Design review of an antibody Fv against MJ1316

The target was UPF0248 protein MJ1316 from Methanocaldococcus jannaschii: MGIFMLKEILNKIFWHPDYKREDFEVVILHRGAEENKKAISLDDVELKGNYLIYFDTYIPLHRILEIRNKKTGEILYKKK

The starting Fv had a heavy chain (HC) and a light chain (LC), each numbered sequentially: VH: QVQLVQSGAEVKKPGSSVKVSCKASGGTFVIRYFNWVRQAPGQGLEWMGGIHIVLGKANYAQKFQGRVTITADKSTSTAYMELSSLRSEDTAVYYCARLPTLVISEEDAKDVWGQGTTVTVSS VL: QSVLTQPPSASGTPGQRVTISCSGSSSFMRRNGINWYQQLPGTAPKLLIYDNDERASGVPDRFSGSKSGTSASLAISGLQSEDEADYYCAALDDSQKAYVFGGGIKLTVL

Backbone model:
Amino acid sequence: MGIFMLKEILNKIFWHPDYKREDFEVVILHRGAEENKKAISLDDVELKGNYLIYFDTYIPLHRILEIRNKKTGEILYKKK
Amino acid sequence: QVQLVQSGAEVKKPGSSVKVSCKASGGTFVIRYFNWVRQAPGQGLEWMGGIHIVLGKANYAQKFQGRVTITADKSTSTAYMELSSLRSEDTAVYYCARLPTLVISEEDAKDVWGQGTTVTVSS
Amino acid sequence: QSVLTQPPSASGTPGQRVTISCSGSSSFMRRNGINWYQQLPGTAPKLLIYDNDERASGVPDRFSGSKSGTSASLAISGLQSEDEADYYCAALDDSQKAYVFGGGIKLTVL
Repeated sequence: MGIFMLKEILNKIFWHPDYKREDFEVVILHRGAEENKKAISLDDVELKGNYLIYFDTYIPLHRILEIRNKKTGEILYKKK
Repeated sequence: QVQLVQSGAEVKKPGSSVKVSCKASGGTFVIRYFNWVRQAPGQGLEWMGGIHIVLGKANYAQKFQGRVTITADKSTSTAYMELSSLRSEDTAVYYCARLPTLVISEEDAKDVWGQGTTVTVSS
Repeated sequence: QSVLTQPPSASGTPGQRVTISCSGSSSFMRRNGINWYQQLPGTAPKLLIYDNDERASGVPDRFSGSKSGTSASLAISGLQSEDEADYYCAALDDSQKAYVFGGGIKLTVL
């Protein structure tokens, strides 16, 4: 369940032709929000190296708590 | 230190358009999302919209949708804001800015403001 | 109209503590971190506080922020004449991908 599995899932969503980034979201820790969690659509981010870039923020991949399909509710990744 | 350098002041007639540029230069901090904020004389700050120069994705305040077009040139790290159908109420200082949104590290909390561009709309 | 609401003005005396408020709906305030900007006359705004209570780099510790319920506050202790400025609360409204400023509050130092 390491960063390699997480990167494989993200690479599939971003680059595989059967996947649309707008159908997926990630949940991250965020101190400014209730329960310290924020959901971010993958259509709103750039995948670069070990980061998701949201607006001007570099989110390290290890900060991702979950990856979900917004349409089906499928959880593709869940940390610990 | 990275700077945002804007184009010079403009005097425009009602019904015309204005296009303001904003170039990021200097320093090692990379600005990827450019915001446009205006301030009429004696008034508060008003966000107009912004653009992610890598994704090419623009967001607009509802008030300005249909009149404002925000574009960017990634190769020159330059954003543009064009406001059409100008009225006297559009007389303001127009700022471009990097504004903190989601903060993970202290560098994410860095705000950068252009010098402002005065646009005067008068007959 | 205003997602974030501020009183139009406040005042304080040198050396004292002043608190400046900002309010929004319960759901907005819970979803979004509140930033604070200072605007000195004739200048661009400058970030003071981000994510409710974190000071931006170089901001003196006499500036502090908090958020509870429908309200966010900026406190200035040891008030100085240089603190006379307009103060704006702000947030990214993530649901609309839109940055929002409060109406601003003019702080007068008497």

All structures and effects described here came from comparing computer predictions, and none was measured.

The first step changed K to R at LC position 97, where the lysine had formed a salt bridge with target D44 and rested against F55. The variant scored above the start and became the running best. Arginine kept those contacts and also reached target D43, through a salt bridge and a hydrogen bond to its backbone. Its broader charged group probably spanned the acidic pair better than lysine could.

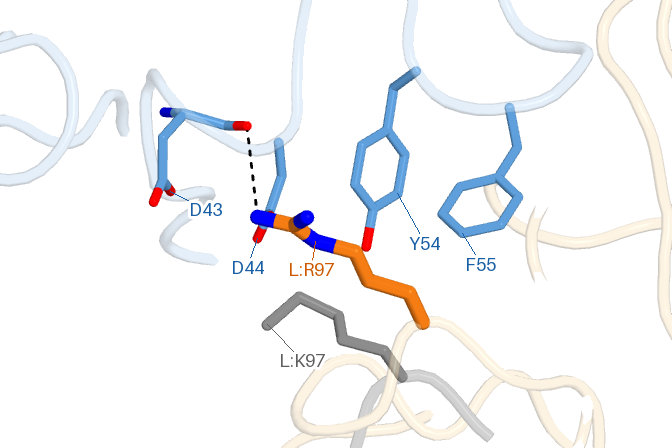
K to R at LC position 97, with the old side chain gray, the new one orange, and target D43, D44, Y54 and F55 blue. Only one of the repeated predictions is pictured each time, with dashes for its possible hydrogen bonds; a bond that most other predictions lack is treated as absent in the text.

Step 2 changed L to H at HC position 55 and K to N at HC position 57. The leucine had lain against target E46 and I53, and the lysine had paired with E46. The modelled interaction got weaker. Histidine hydrogen-bonded to E46 but left I53, while asparagine only grazed E46. Losing the salt bridge was a plausible cause, though the two changes were not separated.

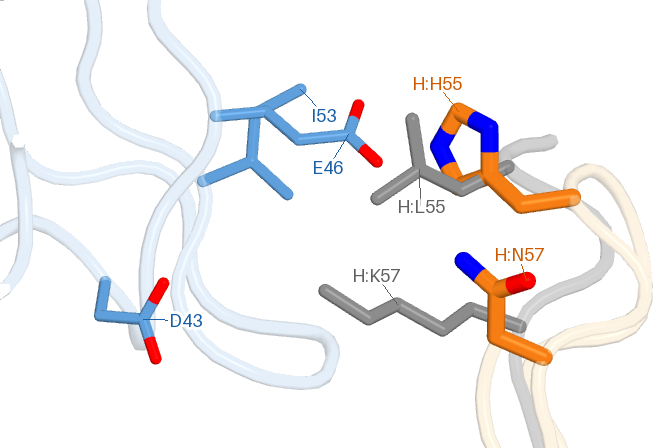
L to H at HC position 55 and K to N at HC position 57, near target D43, E46 and I53.

Step 3 changed V to I at HC position 30 and I to R at HC position 53, where neither residue had consistently touched the target. The pair was predicted to be harmless but brought no gain and was not kept. The replacements also stayed clear of the target, which probably explained the indifference.

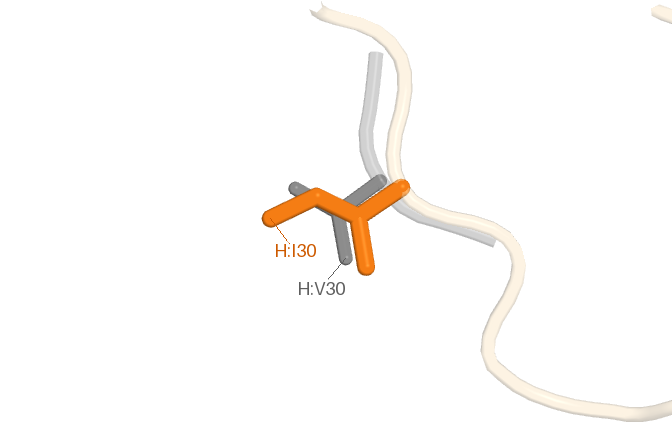
V to I at HC position 30, with no target residue close enough to draw.

Step 4 changed R to H at LC position 30 and G to T at LC position 33. The arginine had held target E34 through a salt bridge and a backbone hydrogen bond, and the glycine had brushed target H30 and G32. The result was a predicted loss. Histidine retained only the backbone bond, and threonine settled against target G32 and A33. Either the missing charge pair or the added bulk could have been responsible.

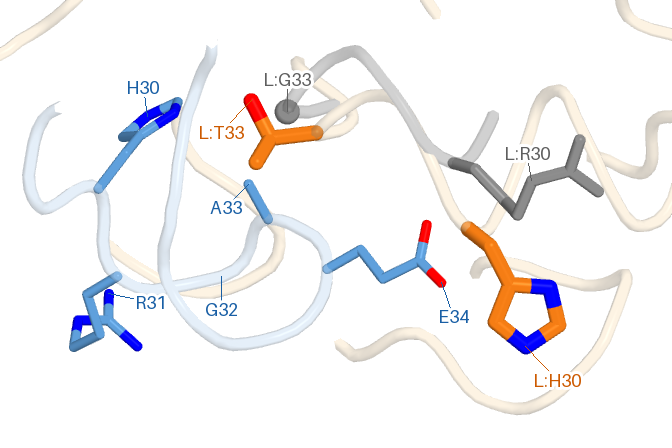
R to H at LC position 30 and G to T at LC position 33, along target H30 through E34.

Step 5 changed N to Y at LC position 32, whose asparagine had hydrogen-bonded to target K38. It scored level with the running best and was set aside. Tyrosine made only glancing contact with target G32 and K38, so the bond seemed dispensable, or was offset by adjustments elsewhere.

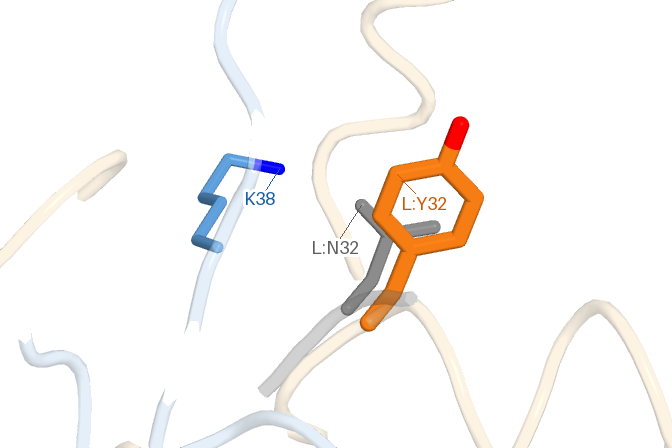
N to Y at LC position 32, beside target K38.

Step 6 changed T to H at HC position 101 and K to I at HC position 110. The threonine had skimmed target F55, D56 and T57, and the lysine had no lasting contact. The modelled interaction was essentially unchanged, and neither change was kept. Histidine leaned on F55 and D56 and bonded to the D56 backbone, while isoleucine remained out of contact. The extra contacts thus brought no net benefit.

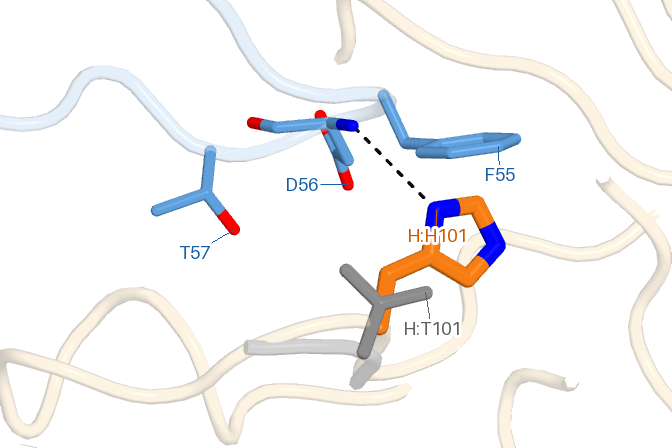
T to H at HC position 101, with target F55, D56 and T57.

Step 7 changed T to N at the lightly engaged HC position 101 and L to Y at LC position 92, where leucine had sat against target Y54 and F55. This was a probable predicted loss. Both new residues touched F55, but the tyrosine lacked the contact with Y54. Leucine may have fitted that aromatic pair better, although its role was not isolated.

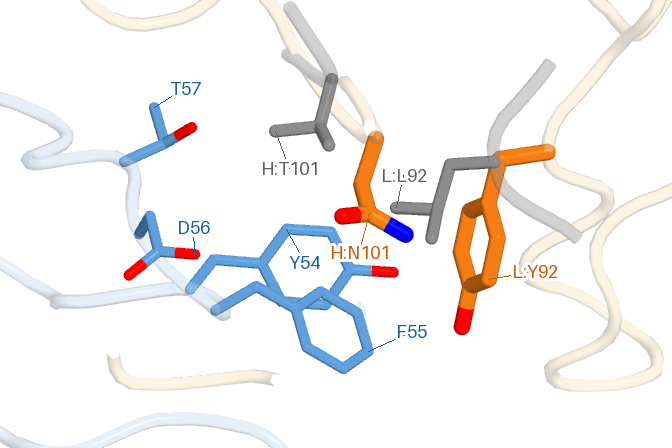
L to Y at LC position 92 and T to N at HC position 101, by target Y54 through T57.

Step 8 changed T to Q at HC position 101 and I to H at HC position 104. The threonine had only light contacts, whereas the isoleucine had nestled against target T57, I59 and R63. The variant scored below the running best. Glutamine bonded to the target D56 backbone, and histidine kept the isoleucine's partners, adding target P60 and a hydrogen bond to R63. Losses elsewhere, including the contact of HC L102 with target I28, may have outweighed these additions.

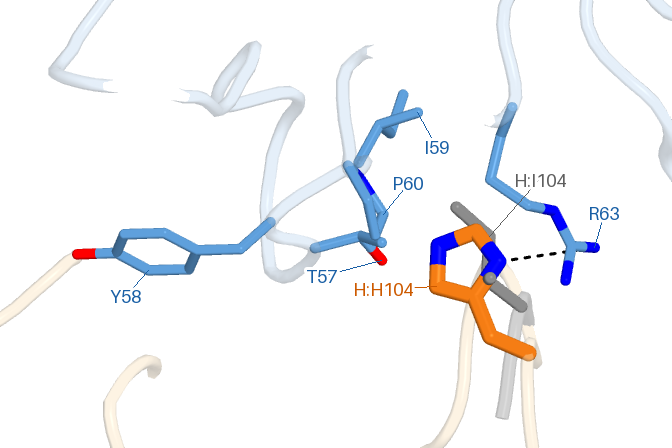
I to H at HC position 104, among target T57, I59, P60 and R63.

Step 9 changed R to N at HC position 98 and E to K at LC position 54. The old residues had formed salt bridges with target D56 and R31, respectively. The modelled interaction probably got weaker. Both bridges vanished, and the lysine brought a positive charge to the edge of positive R31. Poorer charge matching at either site was the likely reason.

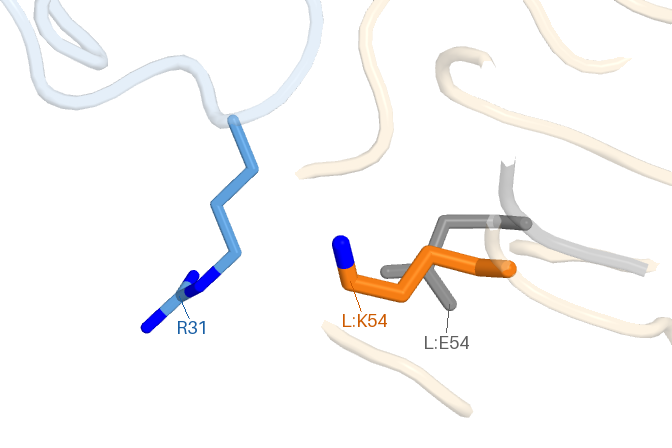
E to K at LC position 54, near target R31.

Step 10 changed G to D at LC position 33, where glycine had lightly touched target H30 and G32. This was predicted to be harmful, with some doubt. Aspartate hydrogen-bonded to H30, but the backbone bond between LC R30 and target E34 disappeared. A side chain here may have disturbed the fit between the two loops.

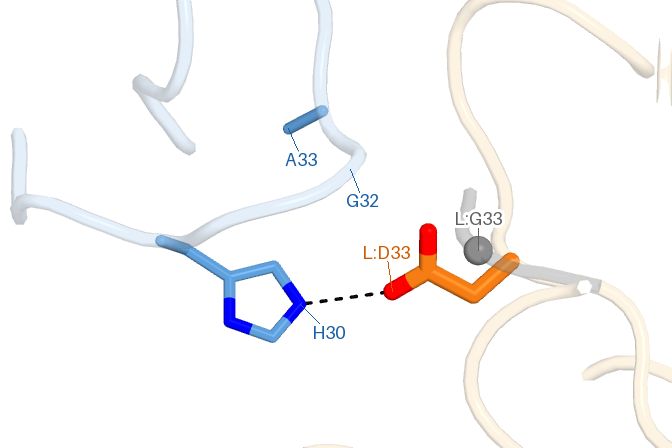
G to D at LC position 33, with target H30, G32 and A33.

Step 11 changed L to R at HC position 55, the leucine lying against target E46 and I53. There was no clear predicted gain or loss, and leucine stayed. Arginine formed a salt bridge with E46 but gave up I53, which suggested an even trade of nonpolar contact for charge pairing.

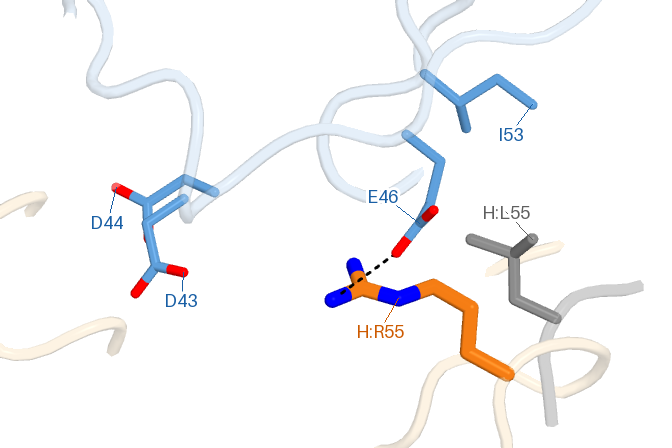
L to R at HC position 55, near target D43, D44, E46 and I53.

Step 12 changed K to Y at HC position 57, the lysine paired with target E46. The variant scored far below the running best. The Fv adopted a different pose, with tyrosine against target K12, W15 and H16. Together with step 2, this suggested that the lysine helped position the Fv at the acidic patch.

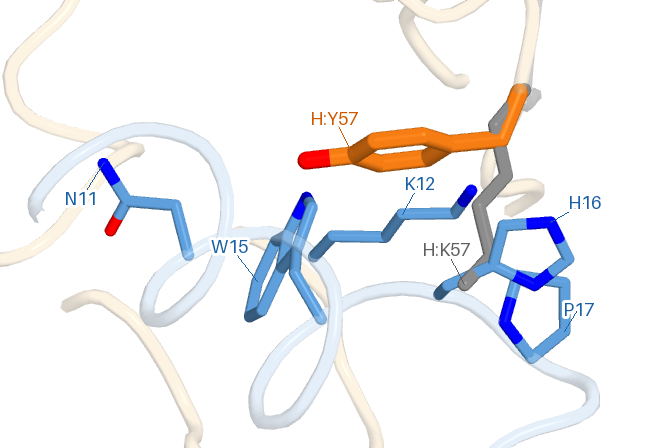
K to Y at HC position 57, with the old binder overlaid on the new pose near target K12, W15 and H16.

Step 13 changed H to N at HC position 52, V to A at HC position 54, R to N at LC position 31 and G to N at LC position 33. On the target, the histidine had touched I53, the valine had grazed K48 and Y58, the arginine's backbone had bonded to K38, and the glycine had brushed H30 and G32. The combination was predicted to be harmful. HC N52 bonded to the target F55 backbone and LC N33 to target H30, R31 and A33, while HC A54 and LC N31 made little or no contact. LC R30 again lost its backbone bond to target E34, a possible cause, but no single change could be blamed.

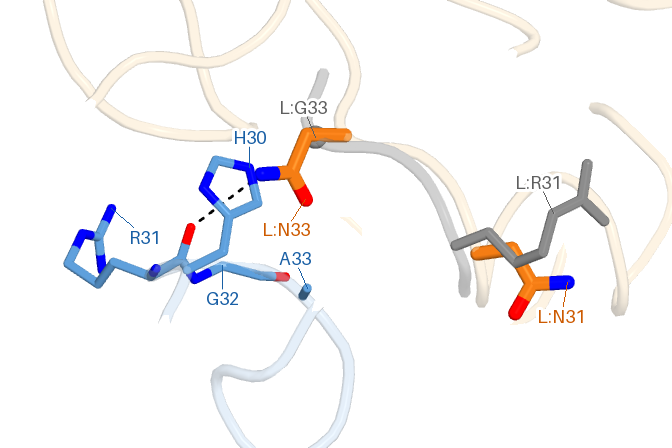
G to N at LC position 33 and R to N at LC position 31, along target H30 through A33.

Step 14 changed N to Y at LC position 52, where asparagine had hydrogen-bonded to the backbone of target G32. The modelled interaction got weaker. Tyrosine found no stable partner, so a short polar side chain probably suited this loop better than a large ring.

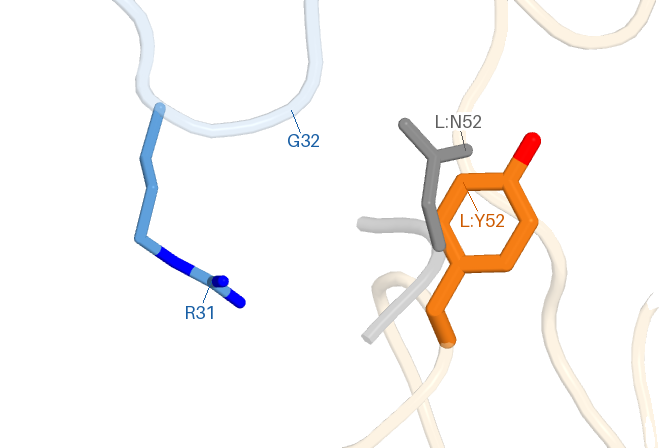
N to Y at LC position 52, beside target R31 and G32.

Step 15 changed D to E at LC position 53 and R to L at LC position 97. The aspartate had paired with target R31, and the arginine with target D43 and D44. A slight predicted gain made this the running best. Glutamate made no regular contact, and leucine rested on target D44 and F55. HC N59 also reached F55, but with several salt bridges gone, the contacts did not readily explain the gain.

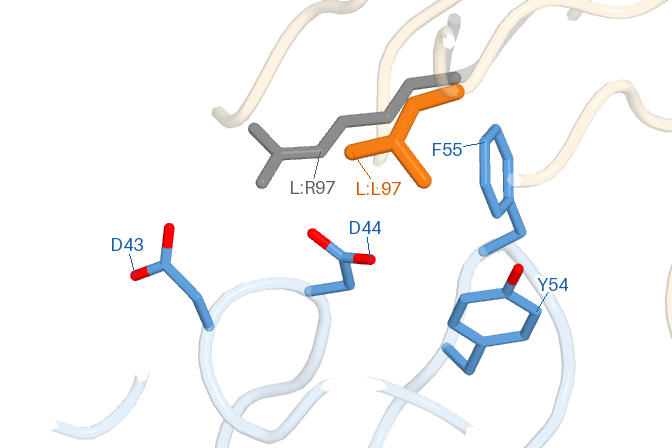
R to L at LC position 97, with target D43, D44, Y54 and F55.

Step 16 changed T to M at HC position 101, D to S at HC position 111, R to S at LC position 31 and L to R at LC position 97. The threonine had touched target F55, the aspartate had no steady partner, the arginine's backbone had bonded to target K38, and the leucine had met target D44 and F55. The set was predicted to be slightly helpful, and all four changes were carried forward. HC M101 and LC S31 preserved the old contacts, HC S111 stayed clear, and LC R97 again bridged target D43 and D44. Those bridges may have contributed, as may a new backbone bond from HC V103 to target H30, but the credit could not be divided.

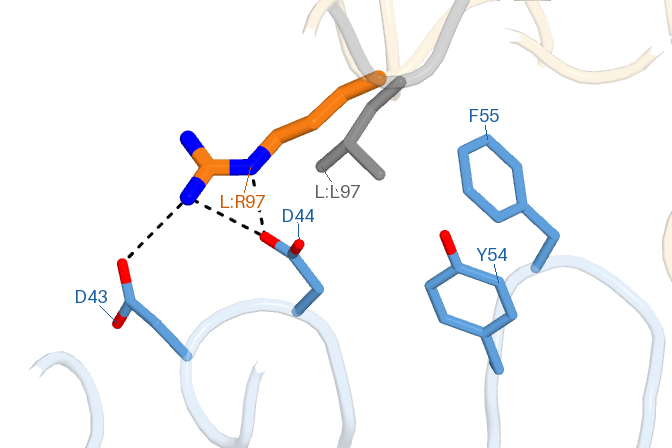
L to R at LC position 97, with target D43, D44, Y54 and F55.

Step 17 changed L to Y at HC position 102, I to E at HC position 104, S to M at LC position 31 and D to Q at LC position 94. The leucine had sat among target I28, H30, K38, Y54, T57 and I59, and the isoleucine against T57 and I59. The serine's backbone had bonded to K38, and the aspartate had engaged K38 and Y54. The variant scored about even with the running best and was not adopted. In a shifted pose, tyrosine and methionine kept the old contacts, glutamate paired with target R63, and glutamine bonded to Y54 and the target A39 backbone. Gains and losses may have cancelled.

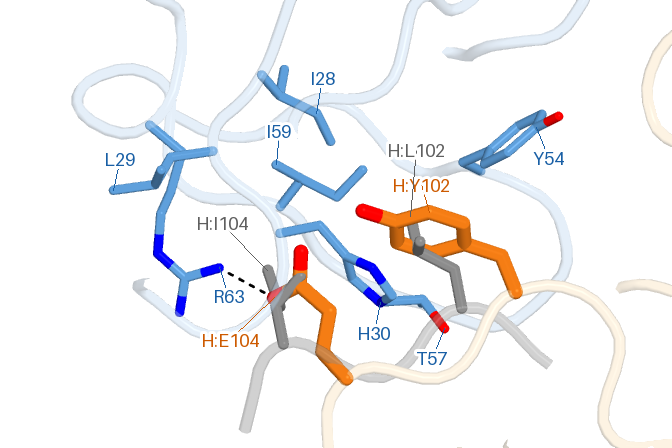
L to Y at HC position 102 and I to E at HC position 104, among target I28, H30, Y54, I59 and R63.

Step 18 changed L to Y at HC position 102 alone, within that same cluster of target residues. The outcome was a predicted loss. Tyrosine kept the leucine's partners and added a hydrogen bond to the target L29 backbone, but HC V103 lost target H30, HC I104 lost target I59, and HC K57 lost its bridge to target E46. The larger ring may have displaced its neighbors, a cost that the other changes in step 17 perhaps offset.

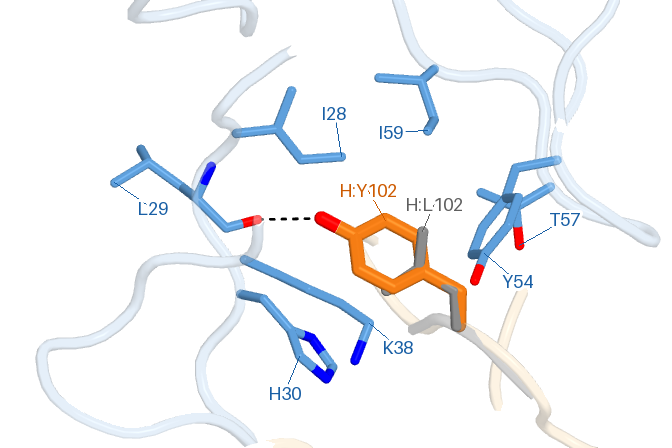
L to Y at HC position 102, surrounded by target I28, L29, H30, K38, Y54, T57 and I59.

The best design overall came from step 16 and scored far above the start. It carried T to M at HC position 101, D to S at HC position 111, R to S at LC position 31, D to E at LC position 53 and K to R at LC position 97: VH: QVQLVQSGAEVKKPGSSVKVSCKASGGTFVIRYFNWVRQAPGQGLEWMGGIHIVLGKANYAQKFQGRVTITADKSTSTAYMELSSLRSEDTAVYYCARLPMLVISEEDAKSVWGQGTTVTVSS VL: QSVLTQPPSASGTPGQRVTISCSGSSSFMRSNGINWYQQLPGTAPKLLIYDNEERASGVPDRFSGSKSGTSASLAISGLQSEDEADYYCAALDDSQRAYVFGGGIKLTVL

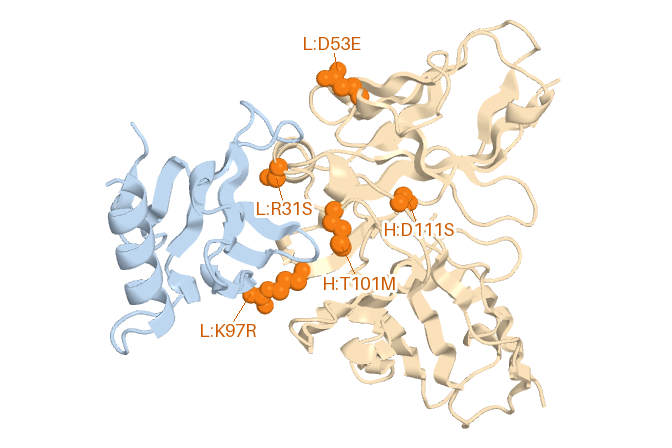
The whole final complex, with the target pale blue, the binder pale orange and side chains that differ from the start as orange spheres.

The predictions favored a nonpolar center ringed by matched charges. At the center, aliphatic HC L102 and HC I104 covered the target surface around I28, T57 and I59, while HC Y33, HC M101 and LC L92 gathered around target F55. At the rim, positive HC K57, HC R98 and LC R30 met target E46, D56 and E34, respectively, and negative LC D94 met target K38. Facing target D43 and D44, arginine was preferred to lysine at LC position 97, although leucine also served there in a combined change. Along target H30 to E34, the models favored small residues and backbone hydrogen bonds, with LC G33 and LC N52 left in place.

The clearest things to avoid were single tyrosine replacements at HC position 57, HC position 102 and LC position 52. Every variant with a side chain at LC position 33 also scored below the running best, though the only isolated case was uncertain. HC positions 30, 53 and 55 and LC position 32 tolerated some change. A new hydrogen bond often brought no predicted gain, especially when existing contacts were lost alongside it.